# Reading the interface between a minibinder and a SnoaL-like protein

The starting design is a 68-residue minibinder that rests two of its helices against a mostly helical surface of its target, a SnoaL-like domain-containing protein. Every structure and outcome here comes from computation, and no affinity has been measured.

Target sequence: MTALDPQTLVTAEVLGKLVDYFAADRHVTRVYAERAVEQFLVFLRAHVDTVTSEDFGMLLPDGSIGRVVPTLPVDAVWHSVLQHTVPYAAACEQIAGSFVHHIPILTEGMMDGTAVTFTLAALHATGYRVDMEFWHGEAEWCCPPGEPDFTGR

Starting binder sequence: NKMKILEEVLKLLKKMKPKGSENLIELLEEIIEKGLSDKEVEKKLKEFLKSDKSYLKITKILIKIMSN

Predicted complex (target, then binder):
């Protein structure tokens, strides 16, 4: 099965704005910025797929509800695009149907590798191209997204 | 390549060794070592899900991946 192109997750206009803003904000090449934004979009889709599915919401060993977590490179995209609310809200609407909140708090269970392993599997389950440069185990991991407005999960 | 996805997941599990992951690690090691077909992998993951609930959601996602 051929992986889907992450750029199809949003309109070309929204993609172009996110890439341009991130490249400018973080002073990276546009080529790198495009790759990073693509992985952020796949992350948003994995988040939506896992919070809206009764089968995929993760119960951690400590009883908490696990969510997908970004690596630091992907989280850098998130922090940048959060400052650009119009295209960010558009991307959230196109992928998730609602605004996706950034939650900076991590539990111990999310740091022991369970959330990281769940995230990698969830990214692949979207069917979109996963660029392992952004997701390999050497990358540091960070903050889960908030619950969608429409479900409260 | 689905087998490559399982290898990536296994590599992460072995590095992080989250609590209670030993049985899942052993299963994935067996699957990769034997080079099982997608259907055989799906069957083994479903059987594993019945006997070990520690990683229910990860196992369910892997089953979904193998069934596509």
């Amino acid at each position: 099965m051929t992986a889907l192109d992450p750029q199809t997750l949003v309109t070309a206009e929204v993609l172009g704005k996110l890439v341009d803003y991130f490249a400018a904000d973080r002073h990276v090449t546009r080529v790198y910025a495009e790759r990073a934004v693509e992985q952020f979009l796949v992350f948003l889709r994995a988040h939506v797929d896992t919070v809206t599915s009764e089968d995929f919401g993760m119960l951690l060993p400590d009883g908490s509800i696990g969510r997908v977590v970004p690596t630091l490179p992907v989280d850098a995209v998130w922090h940048s695009v959060l400052q650009h609310t119009v295209p960010y809200a558009a991307a959230c609407e196109q992928i998730a149907g609602s605004f996706v909140h950034h939650i900076p708090i991590l539990t111990e269970g999310m740091m022991d590798g369970t959330a990281v392993t769940f995230t990698l599997a969830a990214l692949h389950a979207t069917g979109y191209r996963v660029d392992m440069e952004f997701w390999h185990g050497e990358a540091e991991w960070c903050c889960p997204p908030g619950e969608p407005d429409f479900t409260g999960r | 390549n689905k087998m490559k996805i399982l290898e990536e997941v296994l590599k992460l599990l072995k590095k992080m060794k989250p609590k209670g992951s030993e049985n899942l690690i052993e299963l994935l090691e067996e699957i990769i070592e034997k080079g099982l077909s997608d259907k055989e992998v799906e069957k083994k993951l479903k059987e594993f899900l019945k006997s070990d609930k520690s990683y229910l959601k990860i196992t369910k996602i892997l089953i979904k991946i193998m069934s596509n």

On binder helix 1, Ile5 lies against target His124, Glu8 against target Met132, Leu12 against target Val116 and Leu120, and Leu13 against target Thr117. Binder Lys15 forms a salt bridge with target Glu138 and a hydrogen bond to the backbone of target Gly137. Binder Met16 and the nearby loop residue Pro18 cover target Asp112 and Gly113.

On binder helix 4, Lys57, Ile58 and Ile61 gather around target Phe118. Ile58 also reaches target Thr117, and Ile61 meets target Ala121 and Ala122. One turn further along, binder Ile65 rests on target Ala121, His124 and Ala125.

Each mutant is made from the current lead, the best binder so far, and compared with it. All mutations are in the binder.

## 1. p.Leu13Phe and p.Lys19Gln

Problem: Do p.Leu13Phe and p.Lys19Gln together make this a better binder?

Solution: No, they are predicted to make it far worse. In the lead, binder Leu13 sits against target Thr117, while loop residue Lys19 only grazes target Asp112. The mutant cannot be placed reliably on the target. A rigid ring may crowd Thr117, but neither mutation is tested alone.

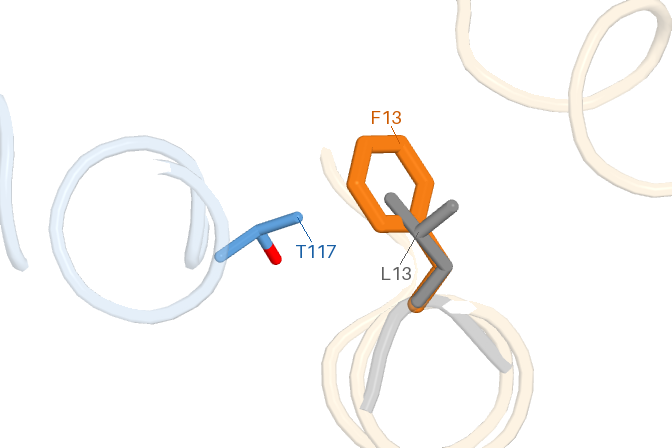
Close-up of p.Leu13Phe beside target Thr117, with the old side chain in gray, the new one in orange and the target in blue. In every panel, a dashed line is a polar contact in that particular model; the text goes by what most predictions agree on, which may be fewer bonds.

## 2. p.Leu62Val

Problem: Is the p.Leu62Val mutant predicted to bind less well than the current lead?

Solution: Yes, weaker binding is predicted. Binder Leu62, on helix 4, only brushes target Ala121, and the mutant's placement is uncertain, so contacts explain little. Valine is shorter and less suited to helices, and may support the binder's own fold less well.

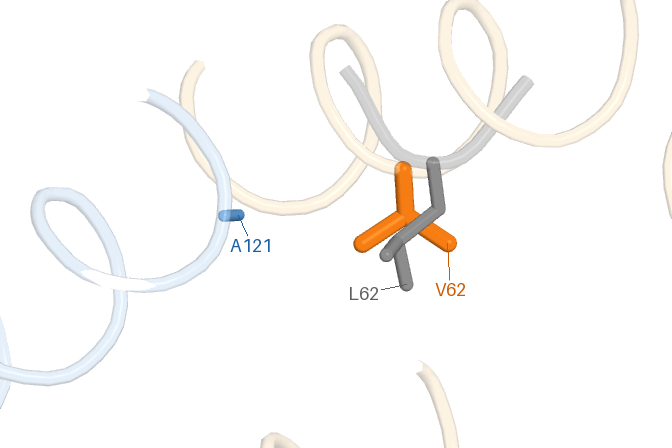
Mutation p.Leu62Val is shown with target Ala121.

## 3. p.Ile5Thr and p.Met16Lys

Problem: Do p.Ile5Thr and p.Met16Lys undermine what the current lead already does well?

Solution: Yes, predicted binding suffers greatly. Binder Ile5 and Met16 normally cover target His124 and the Asp112–Gly113 pair, respectively, and no dependable arrangement emerges for the mutant. Making both ends of helix 1 more polar probably discourages burial, though the blame cannot be divided.

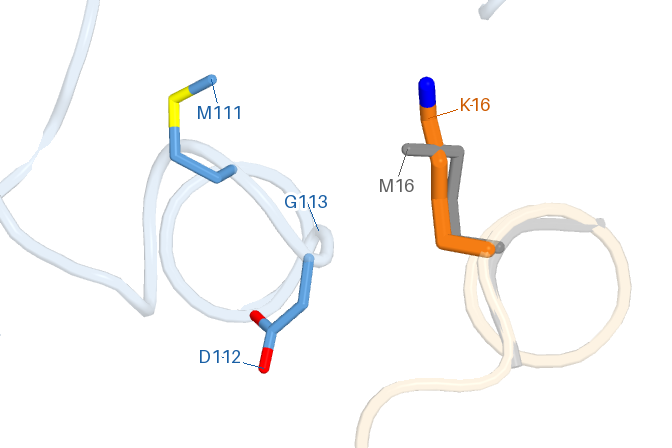
Mutation p.Met16Lys is shown with target Met111, Asp112 and Gly113.

## 4. p.Pro18Phe

Problem: Does p.Pro18Phe improve, impair or maintain binding?

Solution: It is predicted to impair binding severely. Binder Pro18 nestles against target Asp112 and Gly113, whereas the phenylalanine's contacts cannot be assigned with confidence. Proline restricts the backbone, so it may hold this loop in a shape that the bulkier replacement does not preserve.

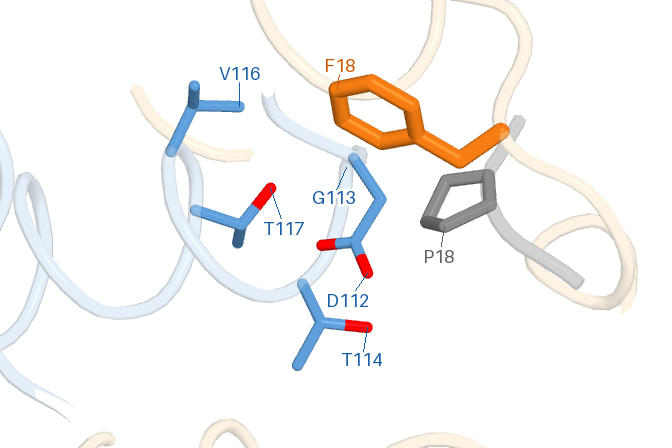
Mutation p.Pro18Phe appears with target Asp112, Gly113, Thr114, Val116 and Thr117.

## 5. p.Glu8Lys

Problem: Which direction does binding move with p.Glu8Lys?

Solution: Sharply downward, in the prediction. Binder Glu8 lies along target Met132, and reversing its charge leaves the complex without a trustworthy geometry. Lysine also has a long chain to offer methionine, which suggests that the acidic tip is what matters.

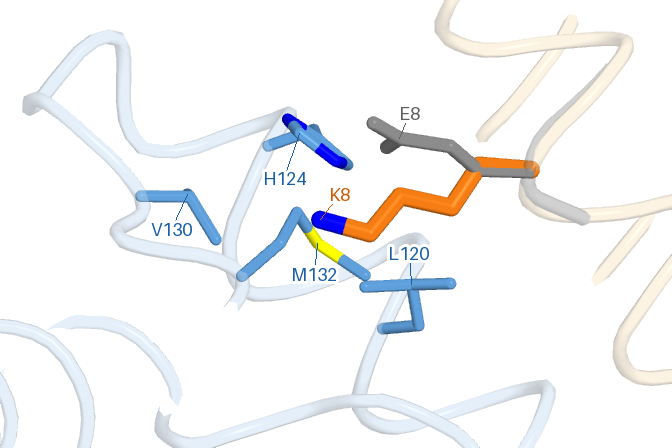
The p.Glu8Lys mutant is laid onto the earlier design's pose, with target Leu120, His124, Val130 and Met132.

## 6. p.Ile61Thr

Problem: What effect does p.Ile61Thr have on affinity for the target?

Solution: There is no discernible effect on predicted affinity, and the lead stays. Binder Ile61 touches target Phe118, Ala121 and Ala122, while the smaller threonine keeps only Ala121. Elsewhere, binder Lys57 gains target Gly66, and binder Met16 loses target Asp112. Threonine branches like isoleucine and may preserve enough of its shape.

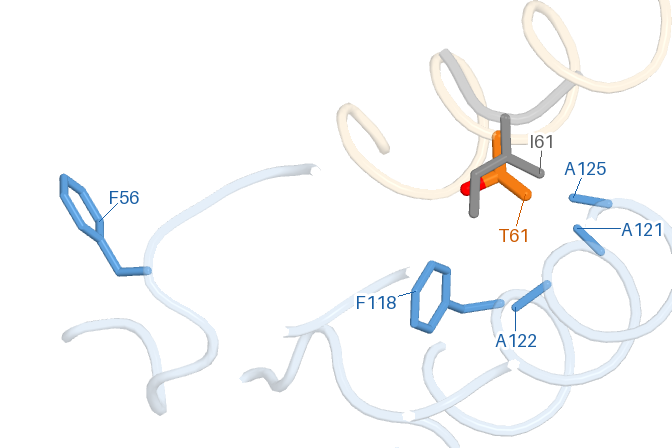
Mutation p.Ile61Thr is shown among target Phe56, Phe118, Ala121, Ala122 and Ala125.

## 7. p.Leu12Lys

Problem: Does p.Leu12Lys make this a better binder?

Solution: No, a far worse one is predicted. Binder Leu12 fits against target Val116 and Leu120, and the mutant has no clear placement. Those two hydrocarbon side chains offer nothing to compensate a buried charge, which probably accounts for the result.

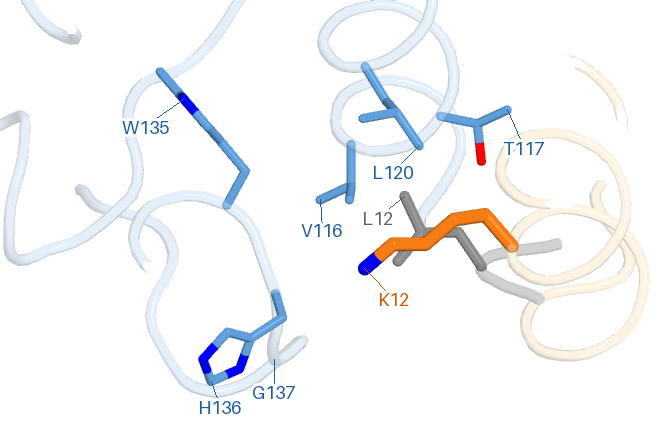
Mutation p.Leu12Lys appears with target residues including Val116, Thr117, Leu120 and Trp135.

## 8. p.Ile65Phe

Problem: Is the p.Ile65Phe mutant expected to bind less well than the current lead?

Solution: Yes, much weaker binding is expected. Binder Ile65 meets target Ala121, His124 and Ala125, but how the mutant sits is unresolved. Small alanines let helices approach closely, perhaps too closely to admit a phenyl ring.

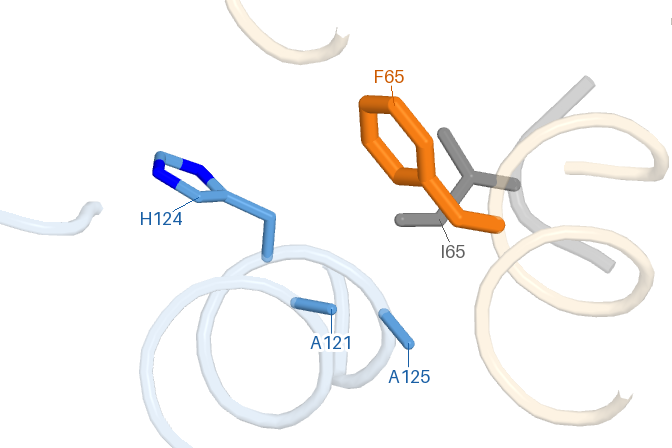
Mutation p.Ile65Phe is shown with target Ala121, His124 and Ala125.

## 9. p.Ile61Pro

Problem: Does p.Ile61Pro undermine the current lead's hold on the target?

Solution: Yes, it undermines the modelled binding. Binder Ile61 lies over target Phe118, Ala121 and Ala122, while the proline version yields no reliable complex. Since threonine is tolerated here, the likelier trouble is the backbone: proline lacks the amide hydrogen needed in the middle of a helix.

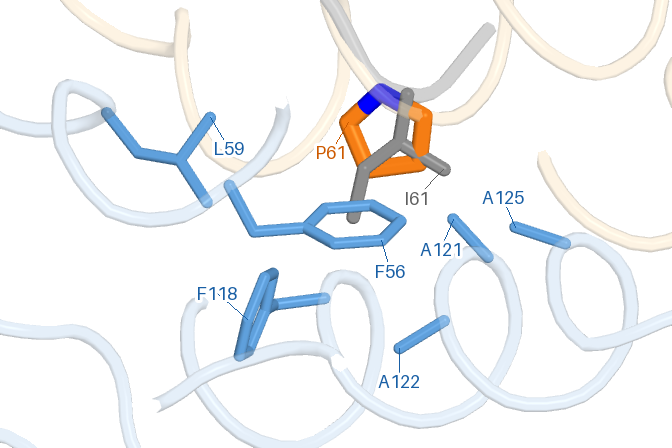
Mutation p.Ile61Pro appears with target residues including Phe56, Phe118, Ala121 and Ala122.

## 10. p.Lys57Pro

Problem: Is p.Lys57Pro likely to improve, impair or maintain binding?

Solution: It is predicted to improve binding, and this mutant becomes the current lead. Binder residue 57 touches target Phe118 both before and after, so the contacts do not explain the gain. Near the start of helix 4, proline is easier to accommodate, and an uncharged ring may suit the aromatic neighbour better than lysine does.

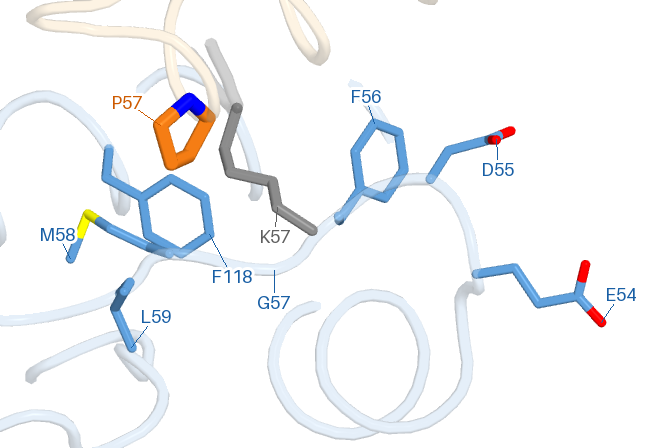
Mutation p.Lys57Pro is shown with target Glu54 through Leu59 and Phe118.

## 11. p.Asn1Asp

Problem: Which way does binding move with p.Asn1Asp?

Solution: Nowhere; predicted binding stays flat, and the mutation is not kept. Binder Asn1 skims target Met1, and aspartate has no lasting partner, as suits a peripheral chain end. Binder Tyr55 gains target Pro61 and binder Pro57 gains target Leu59, without evident benefit.

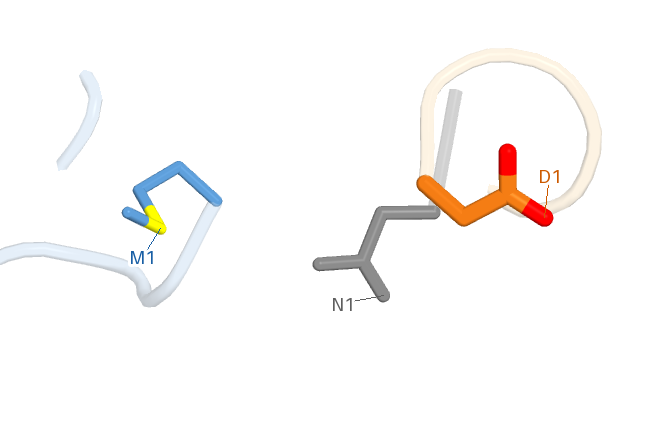
Mutation p.Asn1Asp is shown with target Met1.

## 12. p.Met16Phe

Problem: How does p.Met16Phe affect affinity for the target?

Solution: Computed affinity increases, so the current lead now carries Phe16 and Pro57. Like methionine, binder Phe16 covers target Asp112 and Gly113. With the partners unchanged, the reason is uncertain, but glycine leaves its backbone exposed, and a flat ring may cover that surface better than a flexible chain.

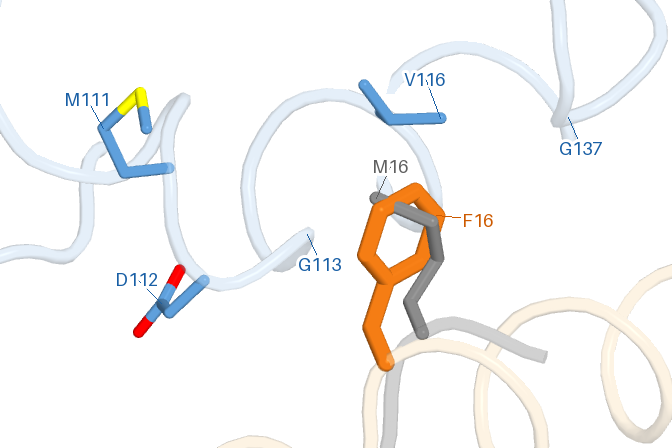
Mutation p.Met16Phe appears with target Met111, Asp112, Gly113, Val116 and Gly137.

## 13. p.Leu12Ala and p.Ile58Phe

Problem: Does combining p.Leu12Ala with p.Ile58Phe give a better binder?

Solution: No, the prediction is a worse one. Shortened to alanine, binder residue 12 gives up target Val116 and Leu120 and meets Thr117. Binder Phe58 keeps target Thr117 and Phe118 and adds Ala121.

Other contacts shift too. Binder Glu8 loses the hydrogen bond it makes to target His124 in the lead, and binder Lys19 gains target Asp62. Binder Tyr55 moves from target Thr114 to Pro61, and binder Pro57 from target Phe118 to Asp55. Uncovering the hydrophobic patch is a plausible cost, although neither mutation is isolated.

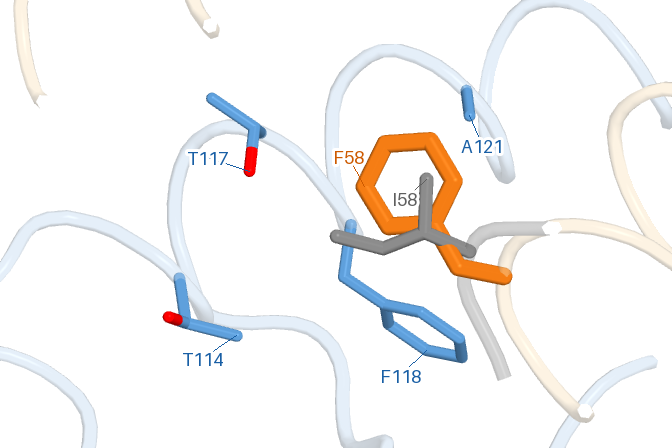
Mutation p.Ile58Phe is shown with target Thr114, Thr117, Phe118 and Ala121.

## 14. p.Lys64Trp

Problem: Is weaker binding predicted for the p.Lys64Trp mutant than for the current lead?

Solution: Yes, its predicted binding is weaker. Binder Lys64 leans on target Phe56, and tryptophan extends that contact to target Asp55 and Ala125. However, binder Leu56 loses target Met58, and binder Ile65 loses target His124. The large ring may win its contacts by displacing its neighbours.

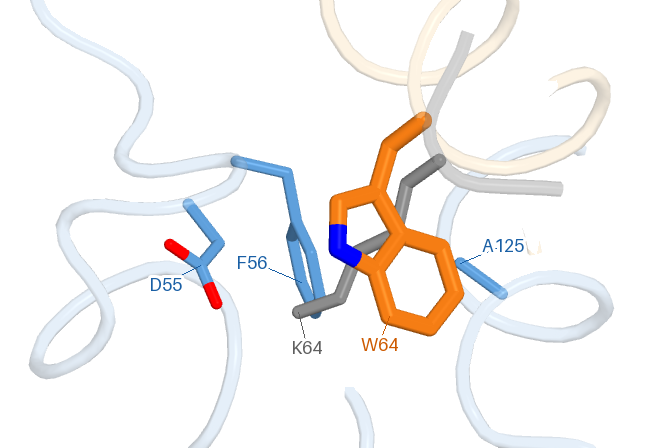
Mutation p.Lys64Trp appears with target Asp55, Phe56 and Ala125.

## 15. p.Glu8Leu

Problem: Does p.Glu8Leu undermine what the current lead does well?

Solution: Yes, it is predicted to. Binder Glu8 hydrogen-bonds to target His124 and lies against target Met132, whereas leucine makes only glancing contact with target Leu120 and His124. Binder Leu12 also loses target Val116, and binder Ile65 loses His124. The hydrogen bond, which leucine cannot make, may help align this whole region.

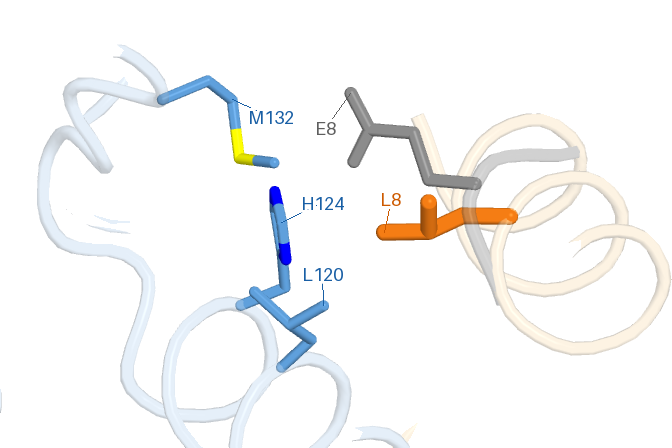
Mutation p.Glu8Leu is shown with target Leu120, His124 and Met132.

## 16. p.Glu8Lys alongside Phe16 and Pro57

Problem: Which direction does binding move when p.Glu8Lys is made in the current lead?

Solution: Steeply downward, as was also computed for the starting design. Binder Lys8 loses glutamate's hydrogen bond to target His124 and hardly reaches target Leu120 and Met132. The predicted penalty exceeds leucine's, suggesting that positive charge adds a cost beyond the missing bond.

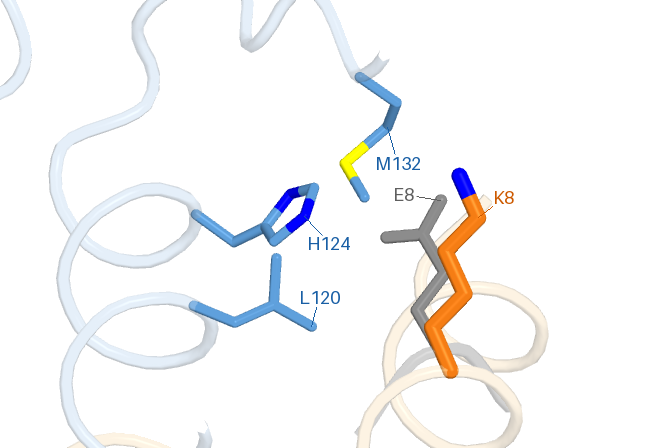
Mutation p.Glu8Lys appears with target Leu120, His124 and Met132.

## 17. p.Asn68Ile

Problem: What does p.Asn68Ile do to affinity for the target?

Solution: Predicted affinity shows no discernible change, and the lead is retained. The binder's terminal Asn68 has no consistent partner, and isoleucine merely brushes target Ala125. It probably buries too little surface to matter.

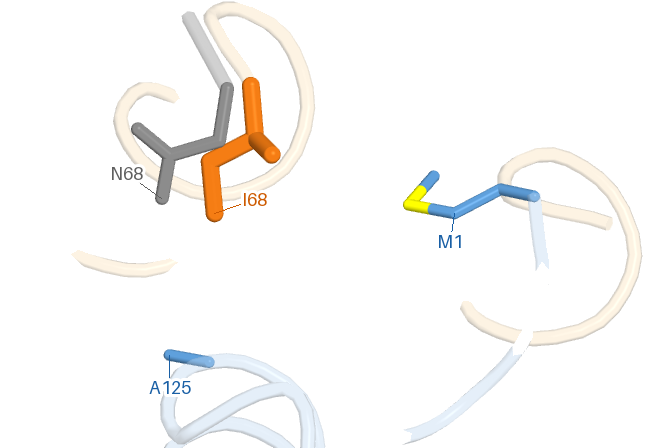
Mutation p.Asn68Ile is shown with target Met1 and Ala125.

## 18. p.Ile58Tyr

Problem: Does p.Ile58Tyr make this a better binder?

Solution: No, it is predicted to be about the same, so Ile58 stays. Binder Tyr58 retains target Thr117 and Phe118, adds target Leu60 and Thr114, and hydrogen-bonds to the Thr114 backbone. Binder Leu56 gains target Asp55, and binder Lys60 forms a salt bridge with target Glu54. Meanwhile, binder Tyr55 trades target Thr114 for Pro61, and binder Pro57 loses target Phe118. The gains and losses may cancel.

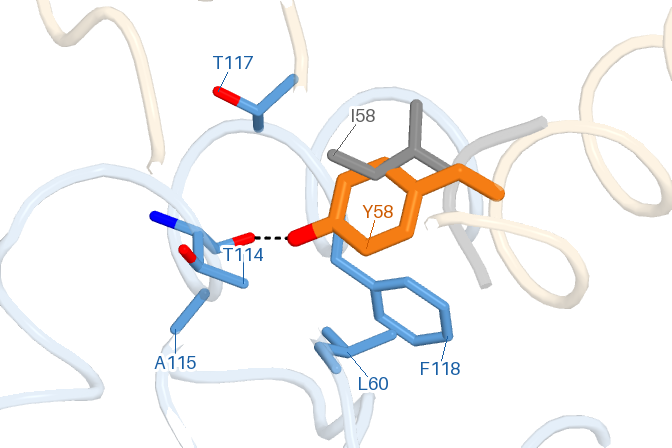
Mutation p.Ile58Tyr appears with target Leu60, Thr114, Ala115, Thr117 and Phe118.

## 19. p.Phe16Tyr and p.Pro57Tyr

Problem: Is a mutant with p.Phe16Tyr and p.Pro57Tyr expected to bind less well than the current lead?

Solution: No, better binding is expected, and both mutations are kept. Binder Tyr16 covers target Asp112 and Gly113, just as phenylalanine does. Binder Tyr57 retains proline's contact with target Phe118 and reaches into a target loop, lying against Asp55, Phe56 and Met58 and hydrogen-bonding to the backbone of Gly57 and Met58. Binder Leu56 loses target Met58, and binder Ile65 loses target His124.

A ring tipped with a hydroxyl suits a site that mixes nonpolar side chains with accessible backbone. That makes Tyr57 a plausible contributor, but its effect cannot be separated from that of Tyr16.

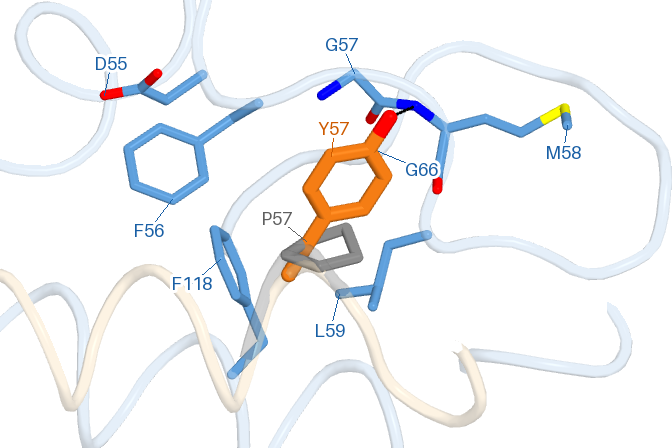
Mutation p.Pro57Tyr is shown with target Asp55 through Leu59, Gly66 and Phe118.

## What this target wants from a binder

The best design overall differs from the start by p.Met16Tyr and p.Lys57Tyr. It is predicted to bind far better, and its interface is modelled with confidence.

Final binder sequence: NKMKILEEVLKLLKKYKPKGSENLIELLEEIIEKGLSDKEVEKKLKEFLKSDKSYLYITKILIKIMSN

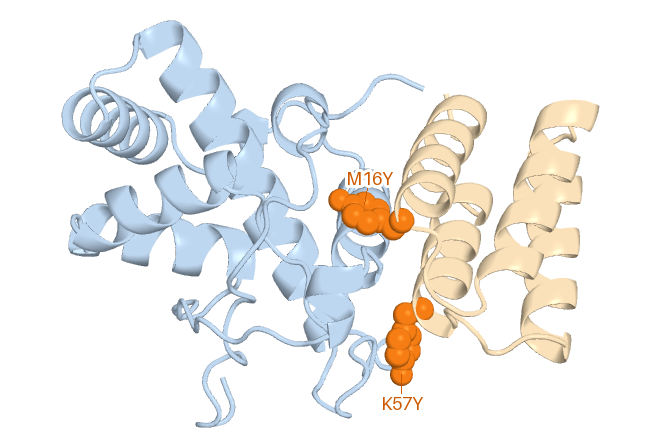
The whole final complex shows the target in pale blue and the binder in pale orange, with the side chains changed by p.Met16Tyr and p.Lys57Tyr as orange spheres.

On binder helix 1, the predictions favor glutamate at position 8 to hydrogen-bond with target His124, leucine at 12 to cover target Val116 and Leu120, and an aromatic ring at 16 over target Asp112 and Gly113. They also favor proline at 18 in the following loop. Binder Ile5 and Leu13 seem worth keeping, although each is changed only as part of a pair.

On binder helix 4, they favor an uncharged ring at 57 beside target Phe118, with tyrosine also engaging the target loop from Asp55 to Met58. Binder Lys60 adds a hydrogen bond to that loop's backbone. Isoleucines at 58, 61 and 65 follow the target helix from Thr117 to Ala125, with tyrosine tolerated at 58 and threonine at 61.

The predictions disfavor lysine at binder positions 8 and 12, leucine at 8, proline at 61, valine at 62, and the large aromatics tried at 18, 64 and 65. The mutations at the chain ends make little difference. Extra contacts alone do not ensure better predicted binding, so a larger side chain is best judged by what its neighbours lose as well as by what it gains.